# Replacing residues in a nanobody against a bacterial proteasome alpha subunit

The target was a bacterial proteasome alpha subunit, a building block of the outer rings of that protein-degrading barrel. The site lay mainly near its C-terminus, across helices, strands and loops.

Target sequence: MLEEPYRWVEAINNRREYVEDQLASGSPVVGTTYADGVLLLTATPGPRKLFEVYDEIAFAAVGHPADIEKLRKAVIDIAHLEGFNLSANDVTLQRLVSFGIGPLMKAAFDELFRSPFVARVLMAELDPDGGGDAFFTIDADGSFAQSGGVAAISGNTESAQAMTAQLQETSPELPLDQALGAALEVWGLGRLTLDARDGDREVPSAEAVRDFLKGGLQGLTVEAAVLDRDRAAKSKFRLLTAEQLAEPLASYFEV

Starting nanobody sequence: QVQLVESGGGLVQTGDSLRLSCAASGRTSSILIMGWFRQAPGKERELVAAIRWSSGSTYYADFAKGRFTISRDNAKNMLYLRMSSLKPEDTAVYYCAALSRATGPGYLGVKMYWGQGTQVTVSS

This is the structural model for those sequences.
Amino acid sequence: MLEEPYRWVEAINNRREYVEDQLASGSPVVGTTYADGVLLLTATPGPRKLFEVYDEIAFAAVGHPADIEKLRKAVIDIAHLEGFNLSANDVTLQRLVSFGIGPLMKAAFDELFRSPFVARVLMAELDPDGGGDAFFTIDADGSFAQSGGVAAISGNTESAQAMTAQLQETSPELPLDQALGAALEVWGLGRLTLDARDGDREVPSAEAVRDFLKGGLQGLTVEAAVLDRDRAAKSKFRLLTAEQLAEPLASYFEV
Amino acid sequence: QVQLVESGGGLVQTGDSLRLSCAASGRTSSILIMGWFRQAPGKERELVAAIRWSSGSTYYADFAKGRFTISRDNAKNMLYLRMSSLKPEDTAVYYCAALSRATGPGYLGVKMYWGQGTQVTVSS
């Protein structure tokens, strides 16, 4: 009896280490508030990572593409079921996380003969009236945290914390083009710090991040999406055009 | 996707002129901006000149103004850098870079591409 609980804790810790090792090189995702809503930004060699879940709710993740797709579909299904059984206005990010994706990820993580979801999730909800935009981050073990205004996920906790600290110093009132530039620098900070293995490393300077970005985007596709408060459709989710995304990168060409 | 190949580098003397070329191939209709960067030994890569592909708007670093000219030939998918009045401090590997559209199933994005570089050496 005592031996079973002790071995269960050891097995859970090994499982957590496994997932963290699998995520260690994952490309960061930036979430922030800007003048007209919520901005999400990432860069990836693989499939897209920024998705709509519901009218005012978006989803992004770091991890294995197949697990991310399973989680994305599950959250969409939960949101539609909630909207059908209650009403569209009752579909909220807090409910989707607390009663949906959080328990789902925890259940998979606790079942030791089942593969866990190798993923970290960032979800955002737009407040149509402003001031109440919200983010949740969900770890592979189903633990989650709410924040207002900014959030980040990355391949490790230290990188995500550095990203969040820098985002907290960024104005939530920036116009989109400036918010994109700031978000790209936060992504670069997160990517640059992923190889930092101890907490004694200094936070890279803005110049070091800019120098890193010049070469560090080779082979990657930069993508961004917004939850746009001023959009005239029910869905507030919009992928940014290549022209909009090019402007912050154009600064490296100074044109 | 987009491939960039530089040419035209070499050994020249102080005061000479040289023209670098960059051939773009692949999805060249997706190119938004192209530019030249250089990297001298022990130094960081620095922008030399750039051009917006559609409008033709240009930028030059201070050290390049009056000596270097960036130009493009959209029909041939070529980027050029004409360098005149060359100095030993212009010695570097010169890289072509492009910022382009990237599209895929269900998303929009941008990508940055780099060439392999071409060596320019300016002797005293």

All structures were computed, and every verdict on binding came from a prediction rather than a measurement. Numbering runs sequentially along each chain, not by an antibody scheme.

Initially, the nanobody's framework and three binding loops (CDR1 to CDR3) surrounded target Phe253, while CDR3 also reached the strand containing target Val222. Each trial made replacements in the best nanobody so far, called the baseline.

## Trial 1: tyrosine 107 to arginine

With Arg107, the nanobody was predicted to outperform the baseline. In CDR3, tyrosine had rested against target Thr221. Arginine kept that contact, reached target Arg48, hydrogen-bonded to the Gly46 backbone and formed a salt bridge with Glu223. Its length and positive charge probably suited this polar patch. The replacement was kept.

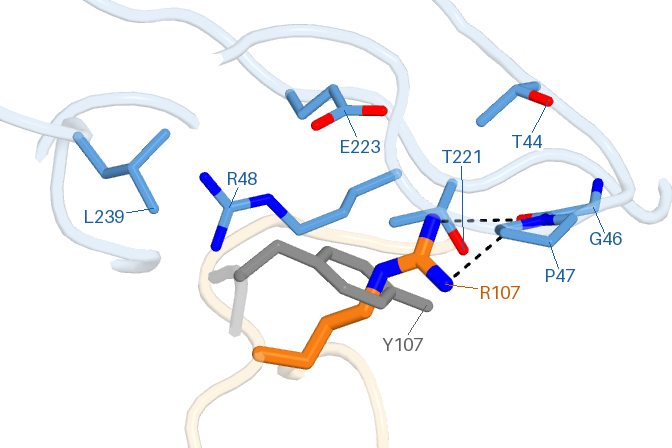
Tyrosine 107 (gray) to arginine (orange), with target residues in blue, including Gly46, Arg48, Thr221 and Glu223. In every panel, a dashed line is a polar contact in that particular model; some don't hold up in repeat predictions, and the text doesn't count them.

## Trial 2: leucine 32 to phenylalanine, leucine 108 to isoleucine

Phe32 with Ile108 was computed to be highly unfavorable. CDR1's Leu32 had grazed target Ala242 and Ala246, while CDR3's Leu108 had lain against target Leu239 and Leu240. The variant could not be placed reliably, so contacts offered no explanation, and it was dropped.

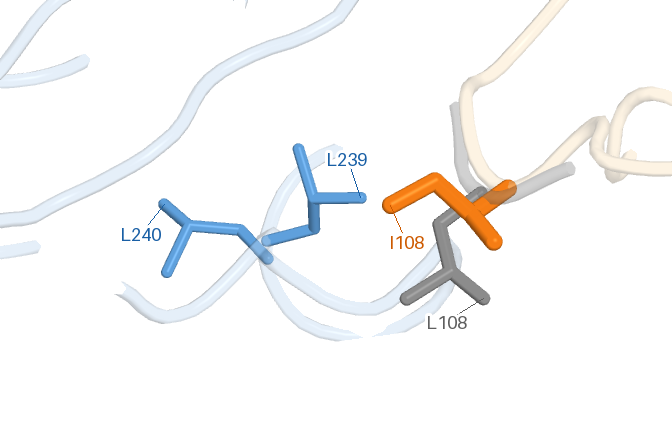
Leucine 108 to isoleucine, beside target Leu239 and Leu240.

## Trial 3: serine 100 to alanine, leucine 108 to isoleucine

Ala100 and Ile108 made for a better predicted binder. Position 100 had no persistent target contact either way. Isoleucine, still hydrophobic but branched nearer the backbone, kept target Leu239 and exchanged Leu240 for Thr241. Binder Arg107 gained a hydrogen bond to target Thr221. Both replacements were kept, though neither could be credited alone. Phe32 now seemed the likelier cause of the previous loss.

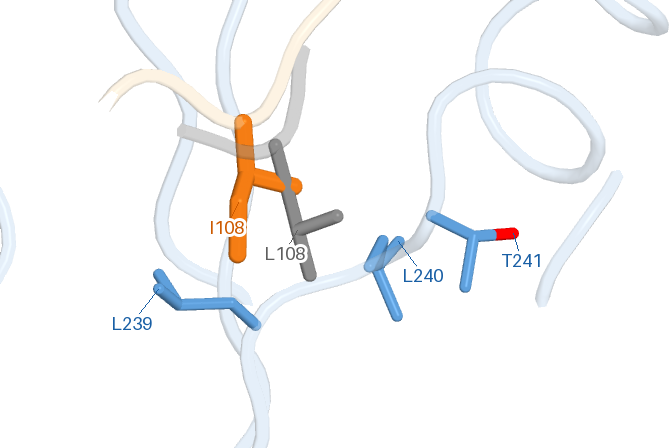
Leucine 108 to isoleucine, with target Leu239, Leu240 and Thr241.

## Trial 4: threonine 58 to serine, arginine 101 to tyrosine

Predicted affinity was severely compromised by Ser58 and Tyr101. CDR2's Thr58 had only brushed target Val255, whereas CDR3's Arg101 had touched target Ala242 and formed a salt bridge with Glu243. Losing that charge pair was a plausible cause, but no dependable complex emerged. The baseline stood.

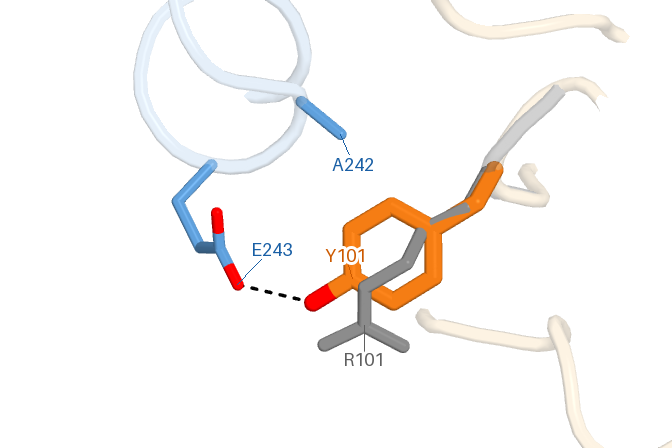
Arginine 101 to tyrosine, near target Ala242 and Glu243.

## Trial 5: tyrosine 59 to serine, valine 110 to alanine

The design with Ser59 and Ala110 underperformed the baseline in the prediction and was discarded. In CDR2, serine largely lost tyrosine's packing against target Glu254. In CDR3, alanine preserved the backbone hydrogen bond with target Val222 but lost valine's packing against Val222, Ala242, Leu245 and Ala246. Either smaller side chain may have left a gap that added salt bridges elsewhere could not offset.

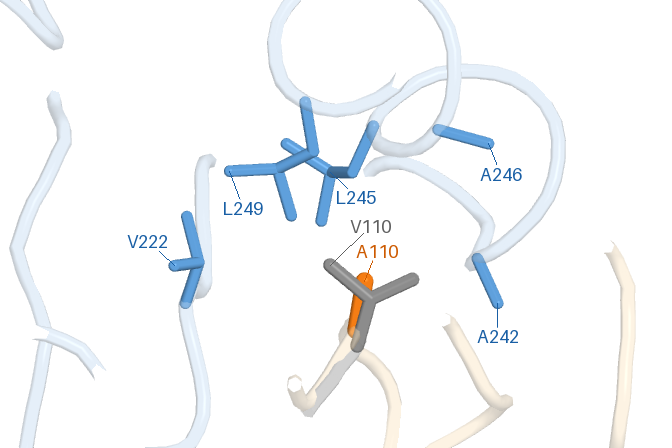
Valine 110 to alanine, among target Val222, Ala242, Leu245 and Ala246.

## Trial 6: arginine 52 to tyrosine

Tyr52 was strongly unfavorable for modelled binding. The CDR2 arginine had formed a salt bridge with target Glu247, leaned on Val255 and hydrogen-bonded to its backbone. Tyrosine merely skimmed Glu247, and binder Ile33 also lost target Val255. This acidic end of the target apparently preferred a flexible, positive side chain, and Arg52 stayed.

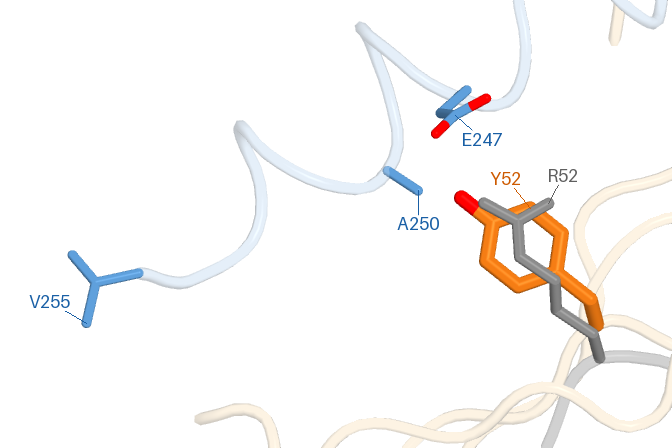
Arginine 52 to tyrosine, with target Glu247, Ala250 and Val255.

## Trial 7: arginine 107 to phenylalanine, lysine 111 to phenylalanine

The two phenylalanines made for a far worse predicted binder and were rejected. Binder Arg107 had hydrogen-bonded to target Gly46 and Thr221, and CDR3's Lys111 had rested on target Leu220 and Thr221. Phenylalanine offers neither charge nor side-chain hydrogen bonds, which may have mattered, but the variant's position was too uncertain to interpret.

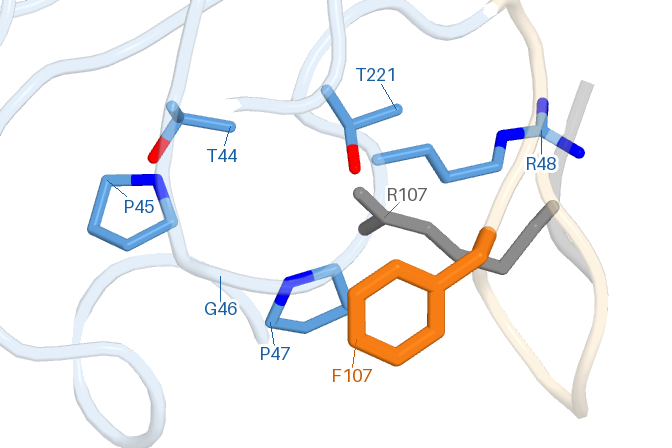
Arginine 107 to phenylalanine, near target Gly46, Arg48 and Thr221.

## Trial 8: alanine 98 to glutamate, glycine 104 to aspartate

Computed affinity improved with Glu98 and Asp104. Binder Ala98 had grazed target Phe253, but neither new CDR3 residue held a target contact. Elsewhere, binder Arg107 regained target Arg48 and the Glu223 salt bridge while losing its hydrogen bond to Thr221. Binder Met112 gained target Leu249, and binder Leu99 lost target Phe253. The benefit may have come indirectly, through loop shape. Both replacements were carried forward.

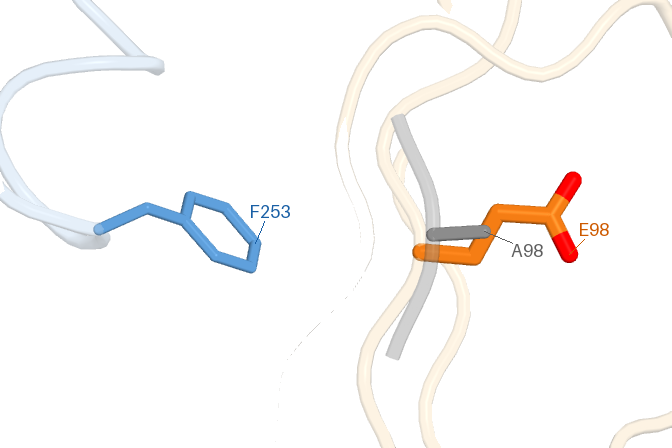
Alanine 98 to glutamate, with target Phe253.

## Trial 9: tyrosine 59 to isoleucine, leucine 99 to phenylalanine

With Ile59 and Phe99, predicted binding fell far below the baseline. Position 59 lost target Glu254, and CDR3's position 99 moved from target Ala246 and Leu249 to Ala250 and Phe253. Binder Ile33 and Leu47 both lost Phe253, suggesting that the new ring disturbed the cluster around it. Neither replacement was kept.

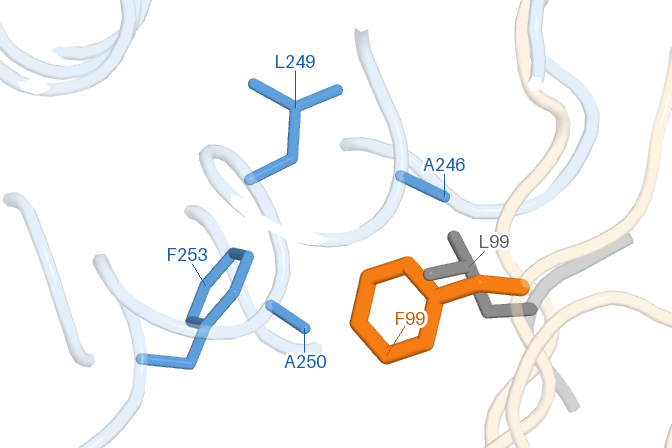
Leucine 99 to phenylalanine, among target Ala246, Leu249, Ala250 and Phe253.

## Trial 10: proline 105 to glycine

Gly105 was predicted to be unfavorable. Neither residue made a lasting target contact, so the interface did not explain the loss. Proline restricts the backbone while glycine frees it, so CDR3 may have become less ordered. Proline stayed.

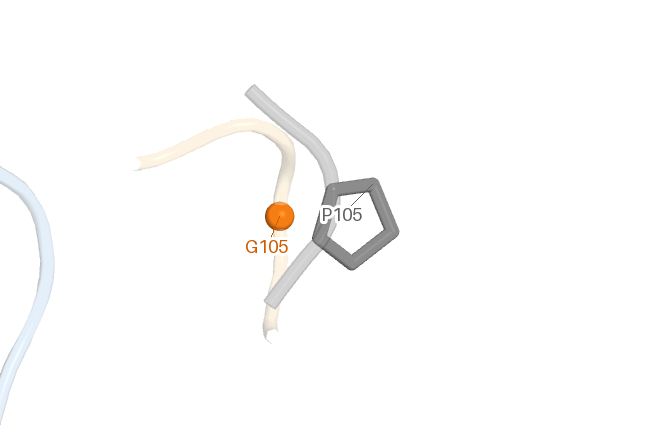
Proline 105 to glycine, with no target residue near enough to draw.

## Trial 11: valine 110 to tyrosine

Tyr110 made for a much worse binder in the prediction, with no trustworthy placement. Valine had nestled among target Val222, Ala242, Leu245 and Ala246. Tyrosine was probably too large for this hydrophobic recess, especially with the two backbones hydrogen-bonded there. Valine was retained.

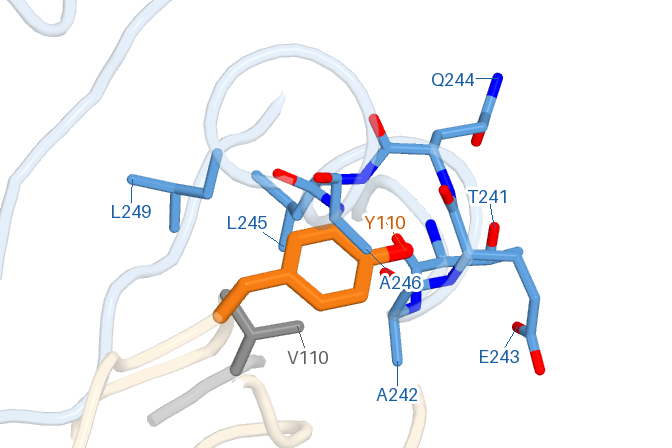
Valine 110 to tyrosine, overlaid on the earlier pose near target Ala242, Leu245 and Ala246.

## Trial 12: arginine 107 to leucine, lysine 111 to threonine

Expected affinity was compromised by Leu107 and Thr111. Leucine touched target Thr44, Arg48, Thr221 and Glu223 but could not reproduce arginine's salt bridge or hydrogen bond. Threonine hydrogen-bonded to target Thr221 but lost Leu220. Packing seemed a poor substitute for polar bonds at position 107, although either change could have been responsible. Both were dropped.

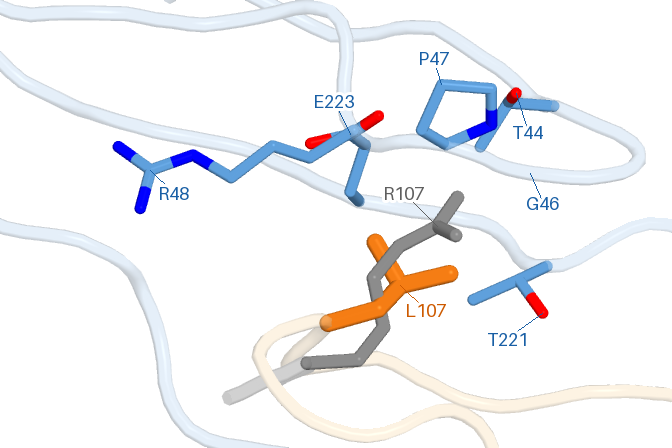
Arginine 107 to leucine, with target Thr44, Arg48, Thr221 and Glu223.

## Trial 13: arginine 101 to isoleucine, tyrosine 113 to proline

The variant with Ile101 and Pro113 was predicted to trail the baseline by a wide margin and was set aside. Isoleucine removed the charge that had paired with target Glu243. Binder Tyr113 had scarcely met target Gln218, but proline might have distorted the end of CDR3. Without a reliable complex, both explanations remained conjecture.

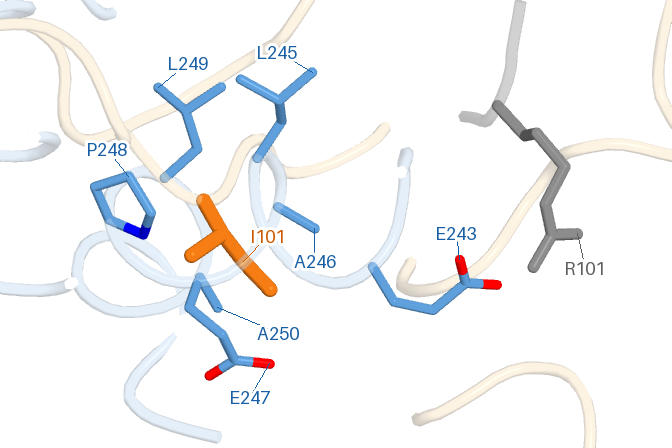
Arginine 101 to isoleucine, overlaid on the earlier pose near target Glu243, Ala246 and Glu247.

## Trial 14: arginine 52 to serine, arginine 107 to glycine

Ser52 with Gly107 was very unfavorable for computed binding. The arginines had formed salt bridges with target Glu247 and Glu223, respectively, and neither small successor maintained any target contact. Removing anchors from two parts of the site probably caused the decline. Both arginines stayed.

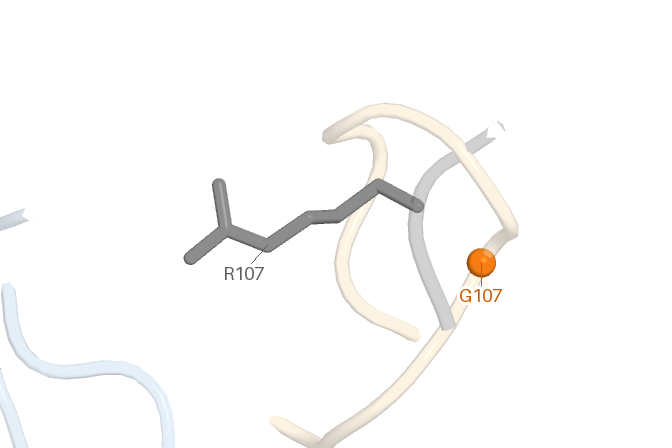
Arginine 107 to glycine, with the old binder overlaid on the new pose and no target residue near enough to draw.

## Trial 15: tyrosine 59 to glycine, arginine 101 to phenylalanine

Gly59 and Phe101 gave a far weaker predicted binder. Glycine lost target Glu254, while phenylalanine lay against target Ala242 and Glu243 without a salt bridge. Binder Arg52 also lost its bonds to target Glu247 and Val255. Extra hydrophobic contacts along CDR3 apparently could not compensate, and the pair was rejected.

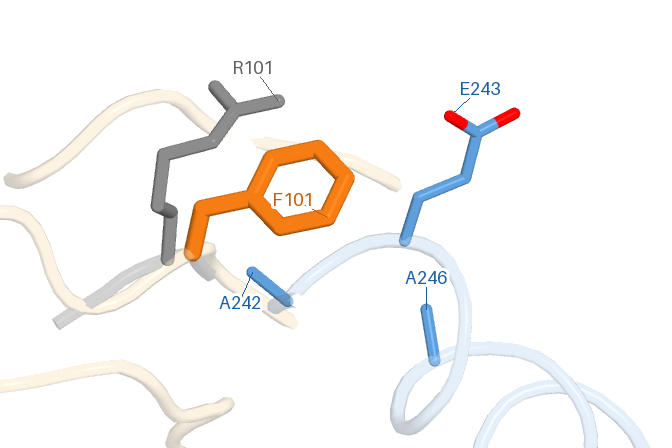
Arginine 101 to phenylalanine, beside target Ala242, Glu243 and Ala246.

## Trial 16: leucine 32 to tyrosine, glutamate 98 to alanine

Modelled affinity dropped sharply with Tyr32 and Ala98. Tyrosine pressed against target Ala242, Glu243 and Ala246, which leucine had only brushed, and hydrogen-bonded to the Glu243 backbone. Position 98 still held no target contact, and binder Ala97 lost target Phe253. A ring at position 32 may have shifted the fit, consistent with trial 2, but undoing Glu98 could also have hurt. The baseline stood.

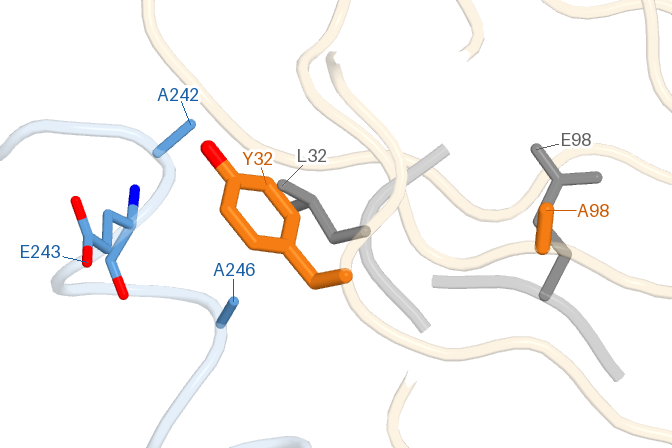
Leucine 32 to tyrosine and glutamate 98 to alanine, with target Ala242, Glu243 and Ala246.

## Trial 17: arginine 101 to glutamine, alanine 102 to arginine

With Gln101 and Arg102, the nanobody was predicted to underperform the baseline greatly. Glutamine kept target Ala242 but lost the Glu243 salt bridge, and binder Arg52 lost its bridge to target Glu247. The new arginine hydrogen-bonded to target Thr221, which alanine had hardly reached. A positive charge one position along apparently could not do the same job, and neither replacement was kept.

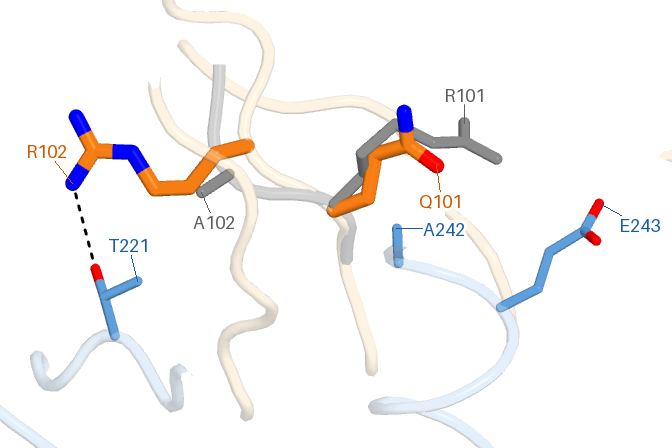
Arginine 101 to glutamine and alanine 102 to arginine, with target Thr221, Ala242 and Glu243.

## The final design

The best design came from trial 8 and carried Glu98, Ala100, Asp104, Arg107 and Ile108, all in CDR3. It was predicted to bind far better than the starting nanobody, with moderate confidence in the modelled interface.

Final sequence: QVQLVESGGGLVQTGDSLRLSCAASGRTSSILIMGWFRQAPGKERELVAAIRWSSGSTYYADFAKGRFTISRDNAKNMLYLRMSSLKPEDTAVYYCAELARATDPGRIGVKMYWGQGTQVTVSS

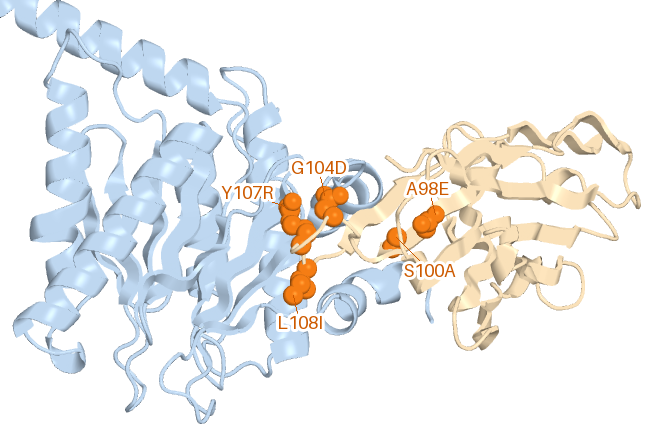
The final complex, with the target pale blue, the binder pale orange and the changed side chains as orange spheres.

## What this target wants from a binder

The predictions favored arginines at binder positions 52, 101 and 107, facing target Glu247, Glu243 and Glu223, respectively. Single replacements supported this at 52 and 107. Arg101 was only ever replaced alongside another residue, but every such variant fared far worse.

They also favored closely fitted hydrophobic packing. Binder Ile33, Phe37, Leu47, Ala50, Ala97 and Met112 enclosed target Phe253, while binder Leu99 and Ile108 covered other parts of the site. A compact valine at binder position 110 filled the recess beside target Val222 and paired with its backbone. Binder Tyr59 against target Glu254, and binder Lys111 against target Leu220 and Thr221, seemed worth keeping, though only paired replacements tested them.

The predictions argued against removing the three arginines, putting a bulky ring at binder position 110 or loosening position 105 with glycine. More tentatively, they disfavored shrinking position 110 and adding aromatic rings at 32 or 99, even where those rings made new contacts.